# Designing an antibody Fv against the UPF0250 protein CL799_03335

A methionine on the last strand of the target lay against three aromatic side chains of the starting antibody, each from a different loop. The target was the UPF0250 protein CL799_03335 from Gammaproteobacteria, and the binder was an Fv, a pair of heavy and light variable domains.

Target sequence: MNKESLLEYPTEFPIKALGRKHPDFREHVLKVIAIHAQFDNENDVREQISSNGNFISVTVTFMAENQEQVDSIYQSLHEHELVLMVF

Starting Fv: VH: EVQLVESGGGLVQPGGSLRLSCAASGFTSDHYINHWVRQAPGKGLEWVASIWPSENLTSYADSVKGRFTISADTSKNTAYLQMNSLRAEDTAVYYCARSEPSPPYYYPGIDYWGQGTLVTVSS VL: DIQMTQSPSSLSASVGDRVTITCRASQSIDGLVAWYQQKPGKAPKLLIYSGSYLQSGVPSRFSGSRSGTDFTLTISSLQPEDFATYYCQQADFLDLIFTFGQGTKVEIK

A model of the two together, with the target as the first chain:
């Protein structure tokens, strides 16, 4: 497909997962990403709650080494039952 | 062979009402988001409203809140924009548009667009 | 609410020139940015999504990049068919809110 990024690797890359509010959503997302990438749980992670309180997003910024790594993270997050969208 | 076709545009007096329709064909996902985006003559693009039917979630630009209602009939693959209390500044081409989830499983921006339908609000 | 400030509002360039259009978000970075091309009388066409991904069928001379809250569309070698107006757009899927920049008209000399 036409998923190829024009980024030069390695590069800082933010990836975001969105799901319904769930008490462990952050932990589940971080566990999935940690299989493929290294990041600092305190400094590289941001959470946001929707205005109506029903949705949550988690953004992880990491040093991406290549497109294959990024695609693997997208795939693993999308397959997770709690994740509605990945960006 | 995916397609979005708008209909229902026309001339209407200030304070009047109009209902736009957007017929979708060739799409298979249940997780799409439908948008209405308008463009006044000689002006830029303005987002108007969105609906995420599978989540029963709607949203509106501040300029149209309380006057416009977006809805969808998923059995007919059709989205609607009910426009009430129309004003001269609502004069624009209204595009139906869609964000479709794409494997490997993320949403590109607004990746499908109709041809637009003209709404003119004039005395 | 996020505002997208796009610059320049218009530019003139020659075939073969490198063209850069910038869009600045009014708030912190985590927003998704897309770029659209619109030719007169036509619907917009998605070029770049999620800041840097190239939509299918879009020539590789188009690229997107980010620095802080500044997002940039680059056309590496302007072609005659690139005469158009370009829009950036912030997508907030968390609240289902979308915001376009005011547009940049690119004219070929």
């Amino acid at each position: 497909m036409n998923k190829e990024s024009l980024l030069e690797y390695p590069t800082e890359f933010p990836i975001k997962a969105l799901g319904r509010k769930h008490p462990d959503f952050r932990e589940h997302v971080l566990k999935v990403i940690a299989i493929h990438a290294q990041f600092d749980n305190e400094n590289d992670v941001r959470e946001q709650i929707s205005s109506n309180g029903n949705f949550i997003s988690v953004t992880v910024t990491f040093m991406a080494e290549n497109q294959e790594q990024v695609d693997s993270i997208y795939q693993s997050l999308h397959e997770h039952e709690l994740v509605l969208m990945v960006f | 062979e995916v397609q979005l076709v708008e209909s229902g545009g026309g001339l209407v007096q200030p304070g009047g009402s109009l209902r736009l329709s957007c017929a979708a064909s060739g799409f298979t996902s249940d997780h799409y988001i439908n948008h209405w985006v308008r463009q006044a003559p000689g002006k830029g693009l303005e987002w108007v409203a969105s609906i995420w039917p599978s989540e029963n979630l709607t949203s509106y630009a501040d300029s149209v809140k309380g006057r416009f209602t977006i809805s969808a009939d998923t059995s007919k693959n059709t989205a609607y924009l009910q426009m009430n209390s129309l004003r001269a500044e609502d004069t624009a081409v209204y595009y139906c548009a869609r964000s479709e989830p794409s494997p490997p499983y993320y949403y590109p921006g607004i990746d499908y667009w109709g041809q637009g339908t003209l709404v003119t609000v004039s005395s | 609410d996020i505002q997208m400030t796009q610059s320049p509002s218009s530019l003139s360039a020659s075939v073969g020139d490198r063209v850069t259009i910038t869009c600045r978000a009014s708030q912190s970075i985590d927003g998704l940015v897309a770029w659209y091309q619109q030719k007169p009388g036509k619907a917009p066409k998605l070029l770049i999504y999620s800041g840097s991904y190239l939509q299918s069928g879009v020539p590789s001379r188009f690229s997107g990049s980010r620095s802080g809250t500044d997002f940039t569309l680059t056309i590496s070698s302007l072609q005659p068919e690139d005469f158009a107006t370009y829009y950036c757009q912030q997508a907030d899927f968390l609240d289902l809110i979308f915001t376009f920049g005011q547009g940049t008209k690119v004219e070929i000399k």

Every structure and every effect on binding here was a computed prediction, presumably a reasonable guess but never a measurement. Binder residues carry H: or L: for the heavy or light chain, target residues have no prefix, and numbering is sequential along each chain, not by an antibody scheme. In each round, a script mutated the best design so far, called the parent.

Round 1. The framework mutation L:Y49P was predicted to bind about as tightly as the parent and was not kept. The tyrosine had only grazed N2 and K3, and proline made no lasting contact. The pose shifted: H:Y106 left K3 for M85 and a backbone hydrogen bond with V86, H:P104 reached Y74, and L:L32 lost F87. These gains and losses may have cancelled.

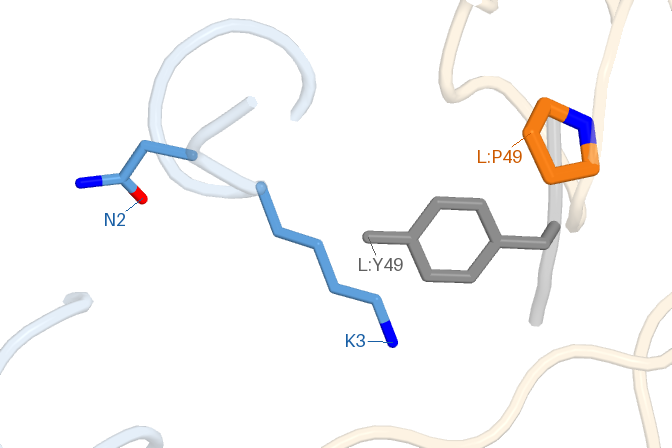
L:Y49P is shown near N2 and K3, with the old side chain gray, the new one orange and target residues blue. In every panel, a dashed line is a polar contact in that particular model; the description keeps to bonds found in a majority of the models.

Round 2. With L:L94H, in CDR-L3, the Fv was predicted to bind more weakly, so leucine stayed. It had nestled against L18, Q48, I49, S50, F55 and I56. Histidine hydrogen-bonded to the Q48 backbone and reached S57 but gave up L18 and F55. A polar ring was probably a poor substitute beside those hydrophobic side chains.

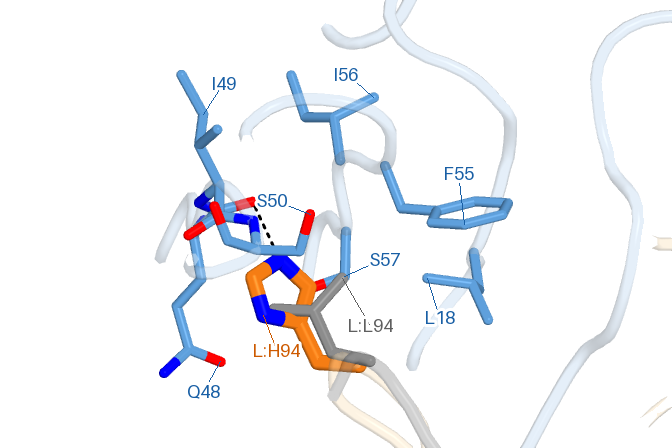
L:L94H is shown among L18, Q48, I49, S50, F55, I56 and S57.

Round 3. L:S52G/L:L54G, in CDR-L2, left predicted binding about the same, and the parent stood. Both original side chains had merely brushed the target's N-terminal loop, so there was perhaps little to lose. In a shifted pose, H:Y106 gained a backbone hydrogen bond with V86, while H:E55 lost its salt bridge to R20.

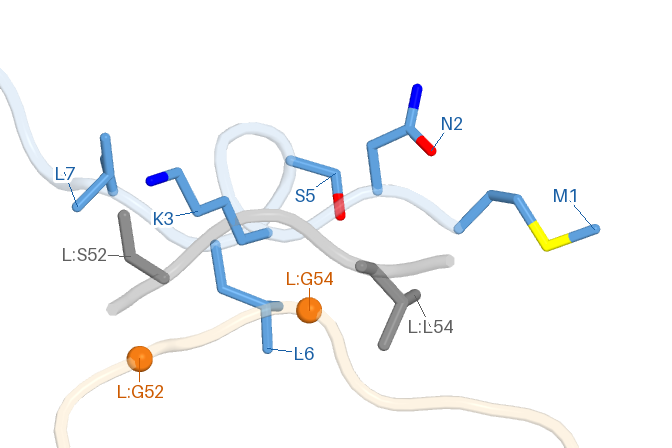
L:S52G/L:L54G is shown beside M1, N2, K3, S5, L6 and L7.

Round 4. H:L57R, in CDR-H2, was predicted to bind more tightly and became the parent. Arginine lay against F55 just as leucine had, something its long aliphatic stem allows. Elsewhere, L:D30 lost its salt bridge to R46 and L:L94 lost touch with L18, so the contacts did not explain the gain.

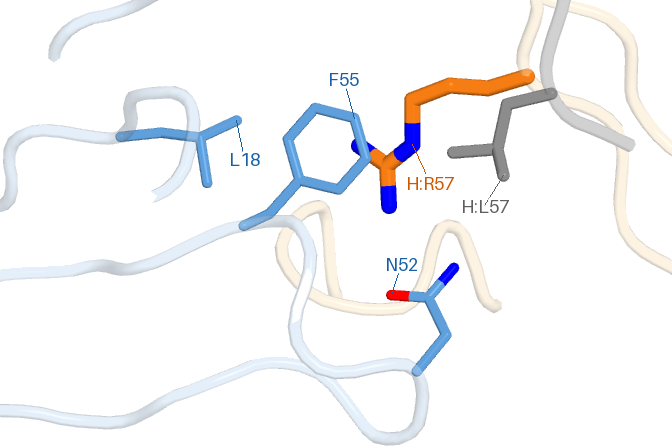
H:L57R is shown with L18, N52 and F55.

Round 5. H:P53A/L:I29V made no appreciable difference to predicted binding and was set aside. Neither proline nor alanine at H:53, in CDR-H2, held on to the target. In CDR-L1, valine lost only the isoleucine's faint contact with K16 and R46, which suggested that both positions were peripheral.

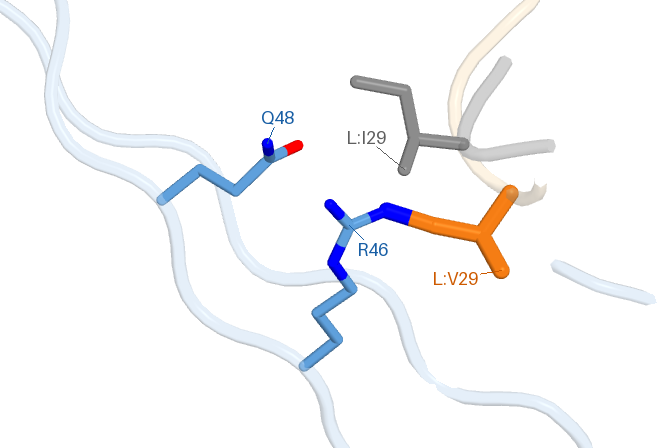
L:I29V is shown near R46 and Q48.

Round 6. The variant with L:Y49F was predicted to bind much like the parent, which was retained. This framework tyrosine had skimmed N2, and without its hydroxyl the ring settled against K3. That contact near the end of the target chain apparently added little.

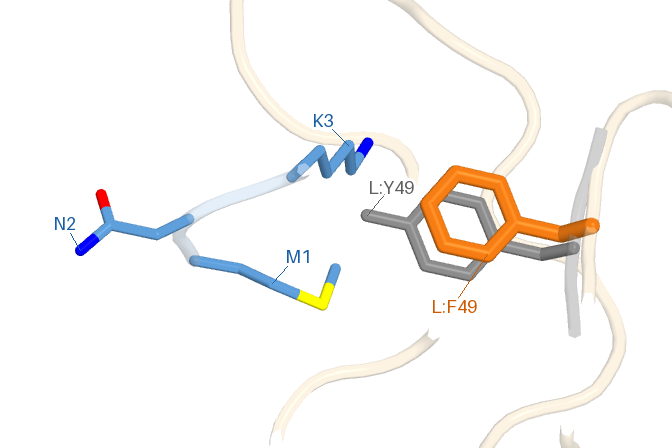
L:Y49F is shown beside M1, N2 and K3.

Round 7. L:D30N/L:D95W was predicted to bind far more weakly and was discarded. In the parent, L:D30 of CDR-L1 had rested against K16, and L:D95 of CDR-L3 had hydrogen-bonded to both the backbone and the side chain of S51. The variant could not be placed reliably on the target, so its contacts were unknown. Removing two negative charges or forcing a bulky indole against S51 could each have contributed.

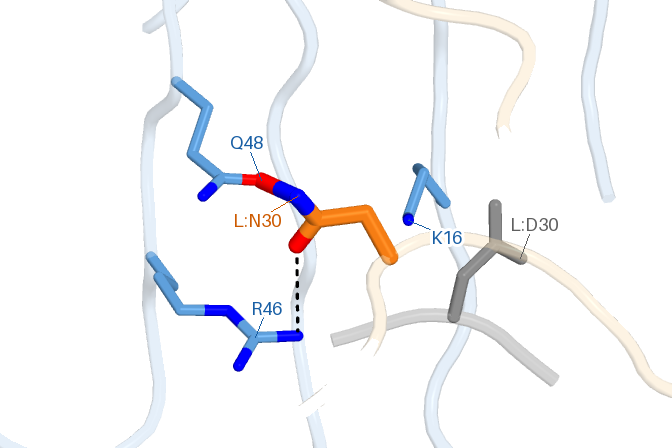
L:D30N is shown with K16, R46 and Q48.

Round 8. L:L94H came up again, now on the parent carrying H:R57, and was predicted to bind far more weakly. Histidine formed a hydrogen bond to S57 but lost the leucine's packing against I49, F55 and I56. On both backgrounds, a new hydrogen bond seemed unable to repay lost hydrophobic contact, and leucine was kept.

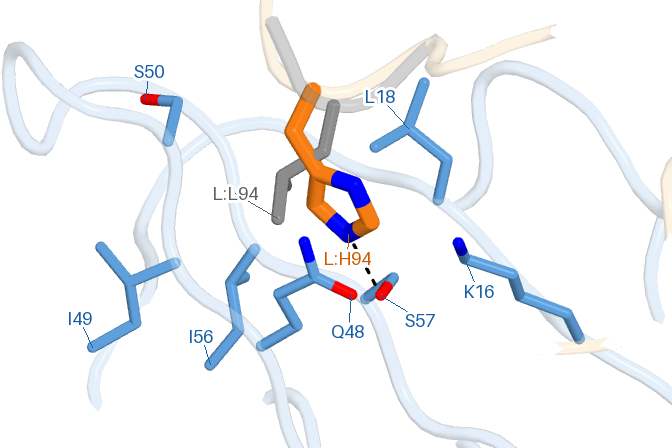
L:L94H is shown among K16, L18, Q48, I49, S50, I56 and S57.

Round 9. With H:Y105H/L:D95R, the Fv was predicted to bind far more weakly, and the parent stayed. H:Y105, in CDR-H3, had leaned on Y74 and hydrogen-bonded to Q75 and the D71 backbone; the shorter histidine only grazed V86. Arginine at L:95 lost both bonds to S51 and found no stable partner. Two sets of polar contacts vanished together, so their costs could not be separated.

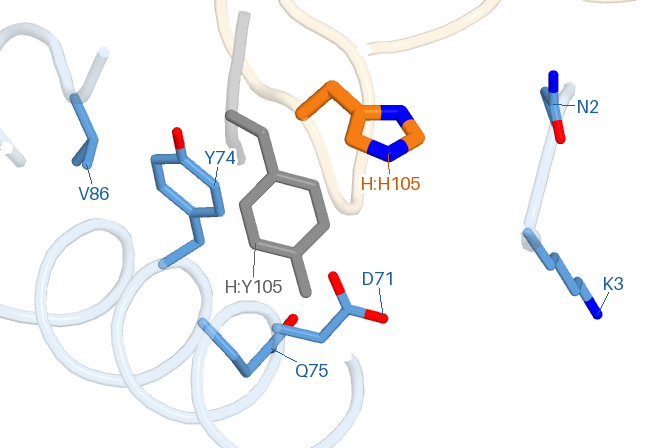
H:Y105H is shown with D71, Y74, Q75 and V86.

Round 10. H:P53A/H:R57L/L:L32N was predicted to bind more weakly and was dropped. H:53 still made no lasting contact, and the restored leucine at H:57 still met F55. Asparagine at L:32, in CDR-L1, barely reached F87, where leucine had packed, and the pose shifted. Undoing the gain of round 4 and putting an amide beside a phenyl ring were both plausible costs.

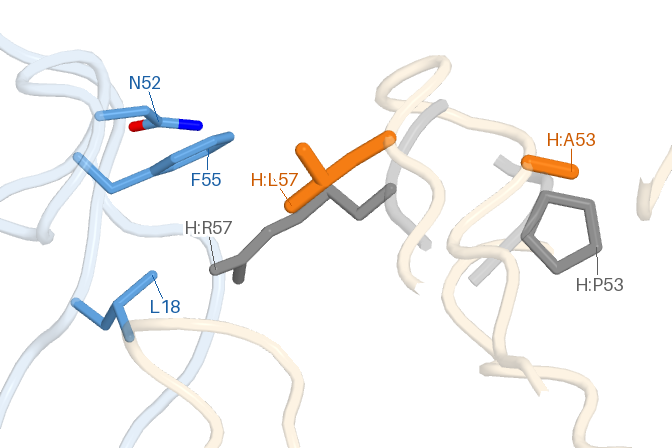
H:P53A/H:R57L is shown with L18, N52 and F55.

Round 11. H:P104G/L:S52K was predicted to bind more tightly, and both mutations were carried forward. Serine at L:52 had hardly touched S5, whereas lysine lay against L7 and F13 and paired its backbone with that of L6. Its long hydrocarbon stem may have mattered more than its charge. Glycine at H:104 gave up the proline's packing on Q75 and H78, but perhaps let CDR-H3 settle differently. Elsewhere, H:I33 and H:Y107 closed on M85, and L:D30 regained its salt bridge to R46. Neither mutation was tested alone, so the credit belonged to the pair.

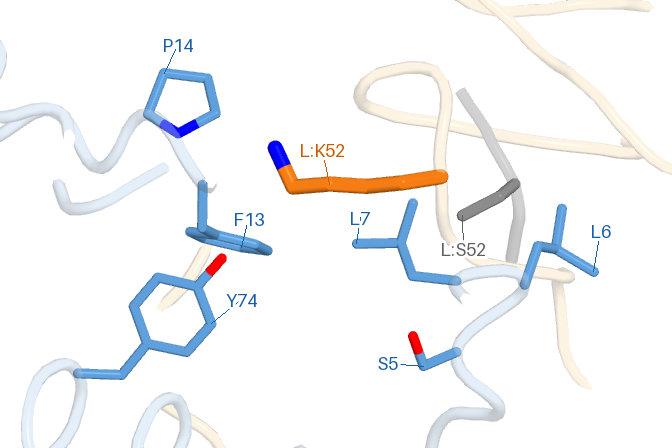
L:S52K is shown beside S5, L6, L7, F13, P14 and Y74.

Round 12. The CDR-H2 mutation H:E55Y was predicted to bind more weakly and was not adopted. Tyrosine kept the glutamate's contact with L84 but, being uncharged, could not replace its salt bridge to R20. That was a likely cause, although H:I33 and H:Y107 also slipped off M85.

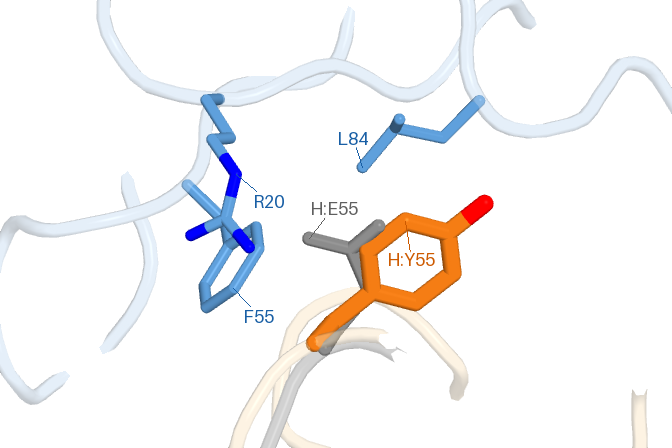
H:E55Y is shown with R20, F55 and L84.

Round 13. After H:Y106Q/L:D95T, the Fv was predicted to bind far more weakly, leaving the parent in place. H:Y106, in CDR-H3, had spanned K3, Y74 and V86; glutamine kept only Y74, to which it added a hydrogen bond. Threonine at L:95 lost both bonds to S51. This was the third steep fall involving L:D95, which implicated the aspartate, though each time another mutation had come with it.

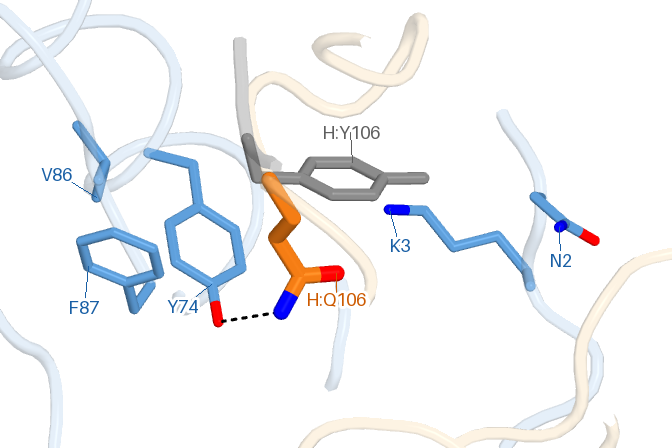
H:Y106Q is shown among N2, K3, Y74, V86 and F87.

Round 14. H:H31N/H:R57Y/H:Y106L was predicted to bind more tightly and became the parent. Leucine at H:106 kept K3, Y74 and V86 and added F87, a largely hydrophobic setting that seemed to suit it. Tyrosine at H:57 kept F55 and extended to N52, while H:31, in CDR-H1, had no stable contact before or after. Elsewhere, H:W52 and H:E55 gained F55, and L:K52 hydrogen-bonded to the P14 backbone, although L:Y53 lost a bond to Q67. Broader packing was a reasonable explanation, but no single mutation could claim it.

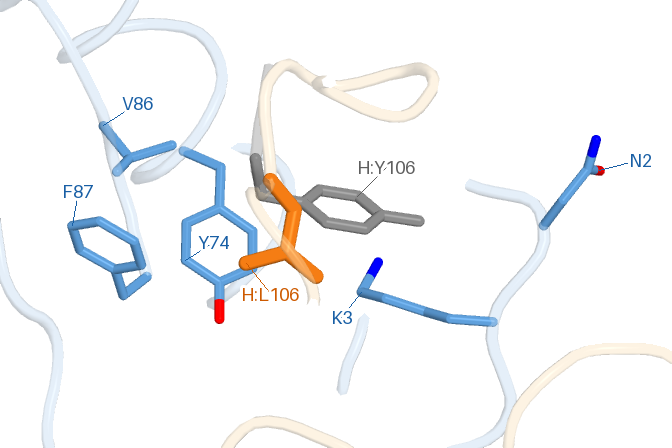
H:Y106L is shown among N2, K3, Y74, V86 and F87.

Round 15. Predicted binding was essentially unchanged by L:I29F, so isoleucine remained. Neither side chain engaged the target steadily. The neighbouring L:D30 picked up hydrogen bonds with K16 and T59, with no evident benefit.

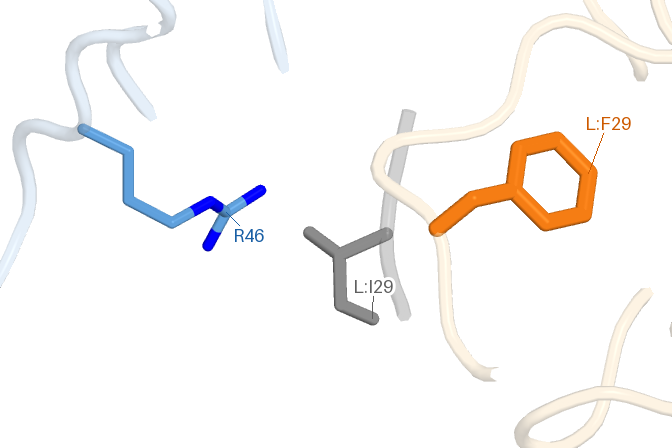
L:I29F is shown near R46.

Round 16. H:I33K/H:E55Q was predicted to bind far more weakly and was rejected. H:I33, in CDR-H1, had rested on M85, while H:E55 had paired with R20 and touched F55 and L84. No trustworthy pose emerged for the variant. A charge placed beside the methionine and a charge removed beside the arginine could both have been harmful.

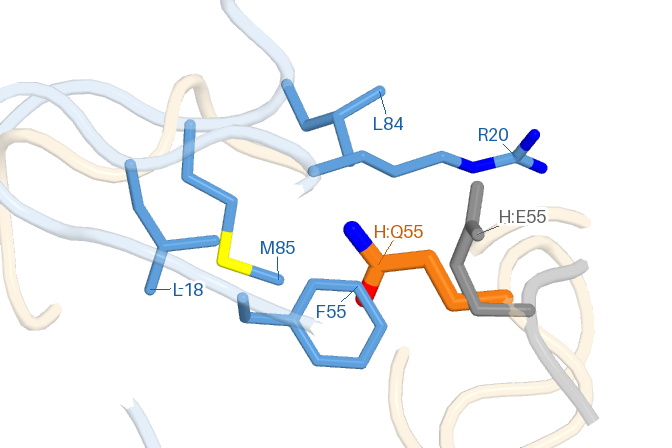
H:E55Q, laid onto the parent's pose, is shown with L18, R20, F55, L84 and M85.

The best design overall came from round 14. It differed from the start by H:H31N/H:L57Y/H:P104G/H:Y106L/L:S52K and was predicted to bind far more tightly, with a confidently modelled interface.

Final Fv: VH: EVQLVESGGGLVQPGGSLRLSCAASGFTSDNYINHWVRQAPGKGLEWVASIWPSENYTSYADSVKGRFTISADTSKNTAYLQMNSLRAEDTAVYYCARSEPSPGYLYPGIDYWGQGTLVTVSS VL: DIQMTQSPSSLSASVGDRVTITCRASQSIDGLVAWYQQKPGKAPKLLIYSGKYLQSGVPSRFSGSRSGTDFTLTISSLQPEDFATYYCQQADFLDLIFTFGQGTKVEIK

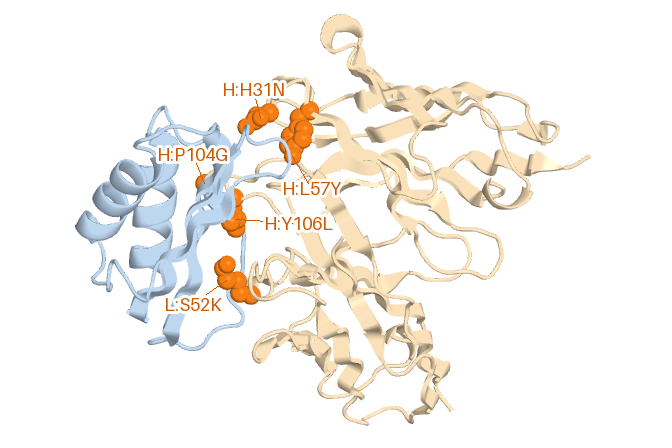
The whole final complex is shown with the target pale blue, the binder pale orange and the side chains that differ from the start as orange spheres.

So what did this target want from a binder? The predictions favored, first, a hydrophobic and aromatic cover over its last strand, L84 to F87. H:I33, H:W52, H:Y107 and L:F93 surrounded M85, H:L106 and L:L32 met F87, and H:Y107 paired its backbone with V86. They also favored leucine at L:94, against L18, I49, F55 and I56, and a large side chain on F55 at H:57, where arginine beat leucine and tyrosine belonged to the best combination.

Around that core, the predictions favored well-matched polar partners: glutamate at H:55 for R20, aspartate at L:95 for S51, and aspartate at L:30 near K16 and R46. Of these, only the glutamate was tested alone. The best design also held the N-terminal loop through backbone hydrogen bonds from L:K52 and L:L54, the lysine having arrived together with glycine at H:104.

The changes to avoid were histidine at L:94, loss of those acidic side chains and, on the evidence of combined mutations, polar replacements at H:33, H:105, H:106 or L:32. The substitutions tried at L:29 and L:49 made little difference. Where a mutated side chain traded hydrophobic packing for a new hydrogen bond, the design was predicted to bind more weakly.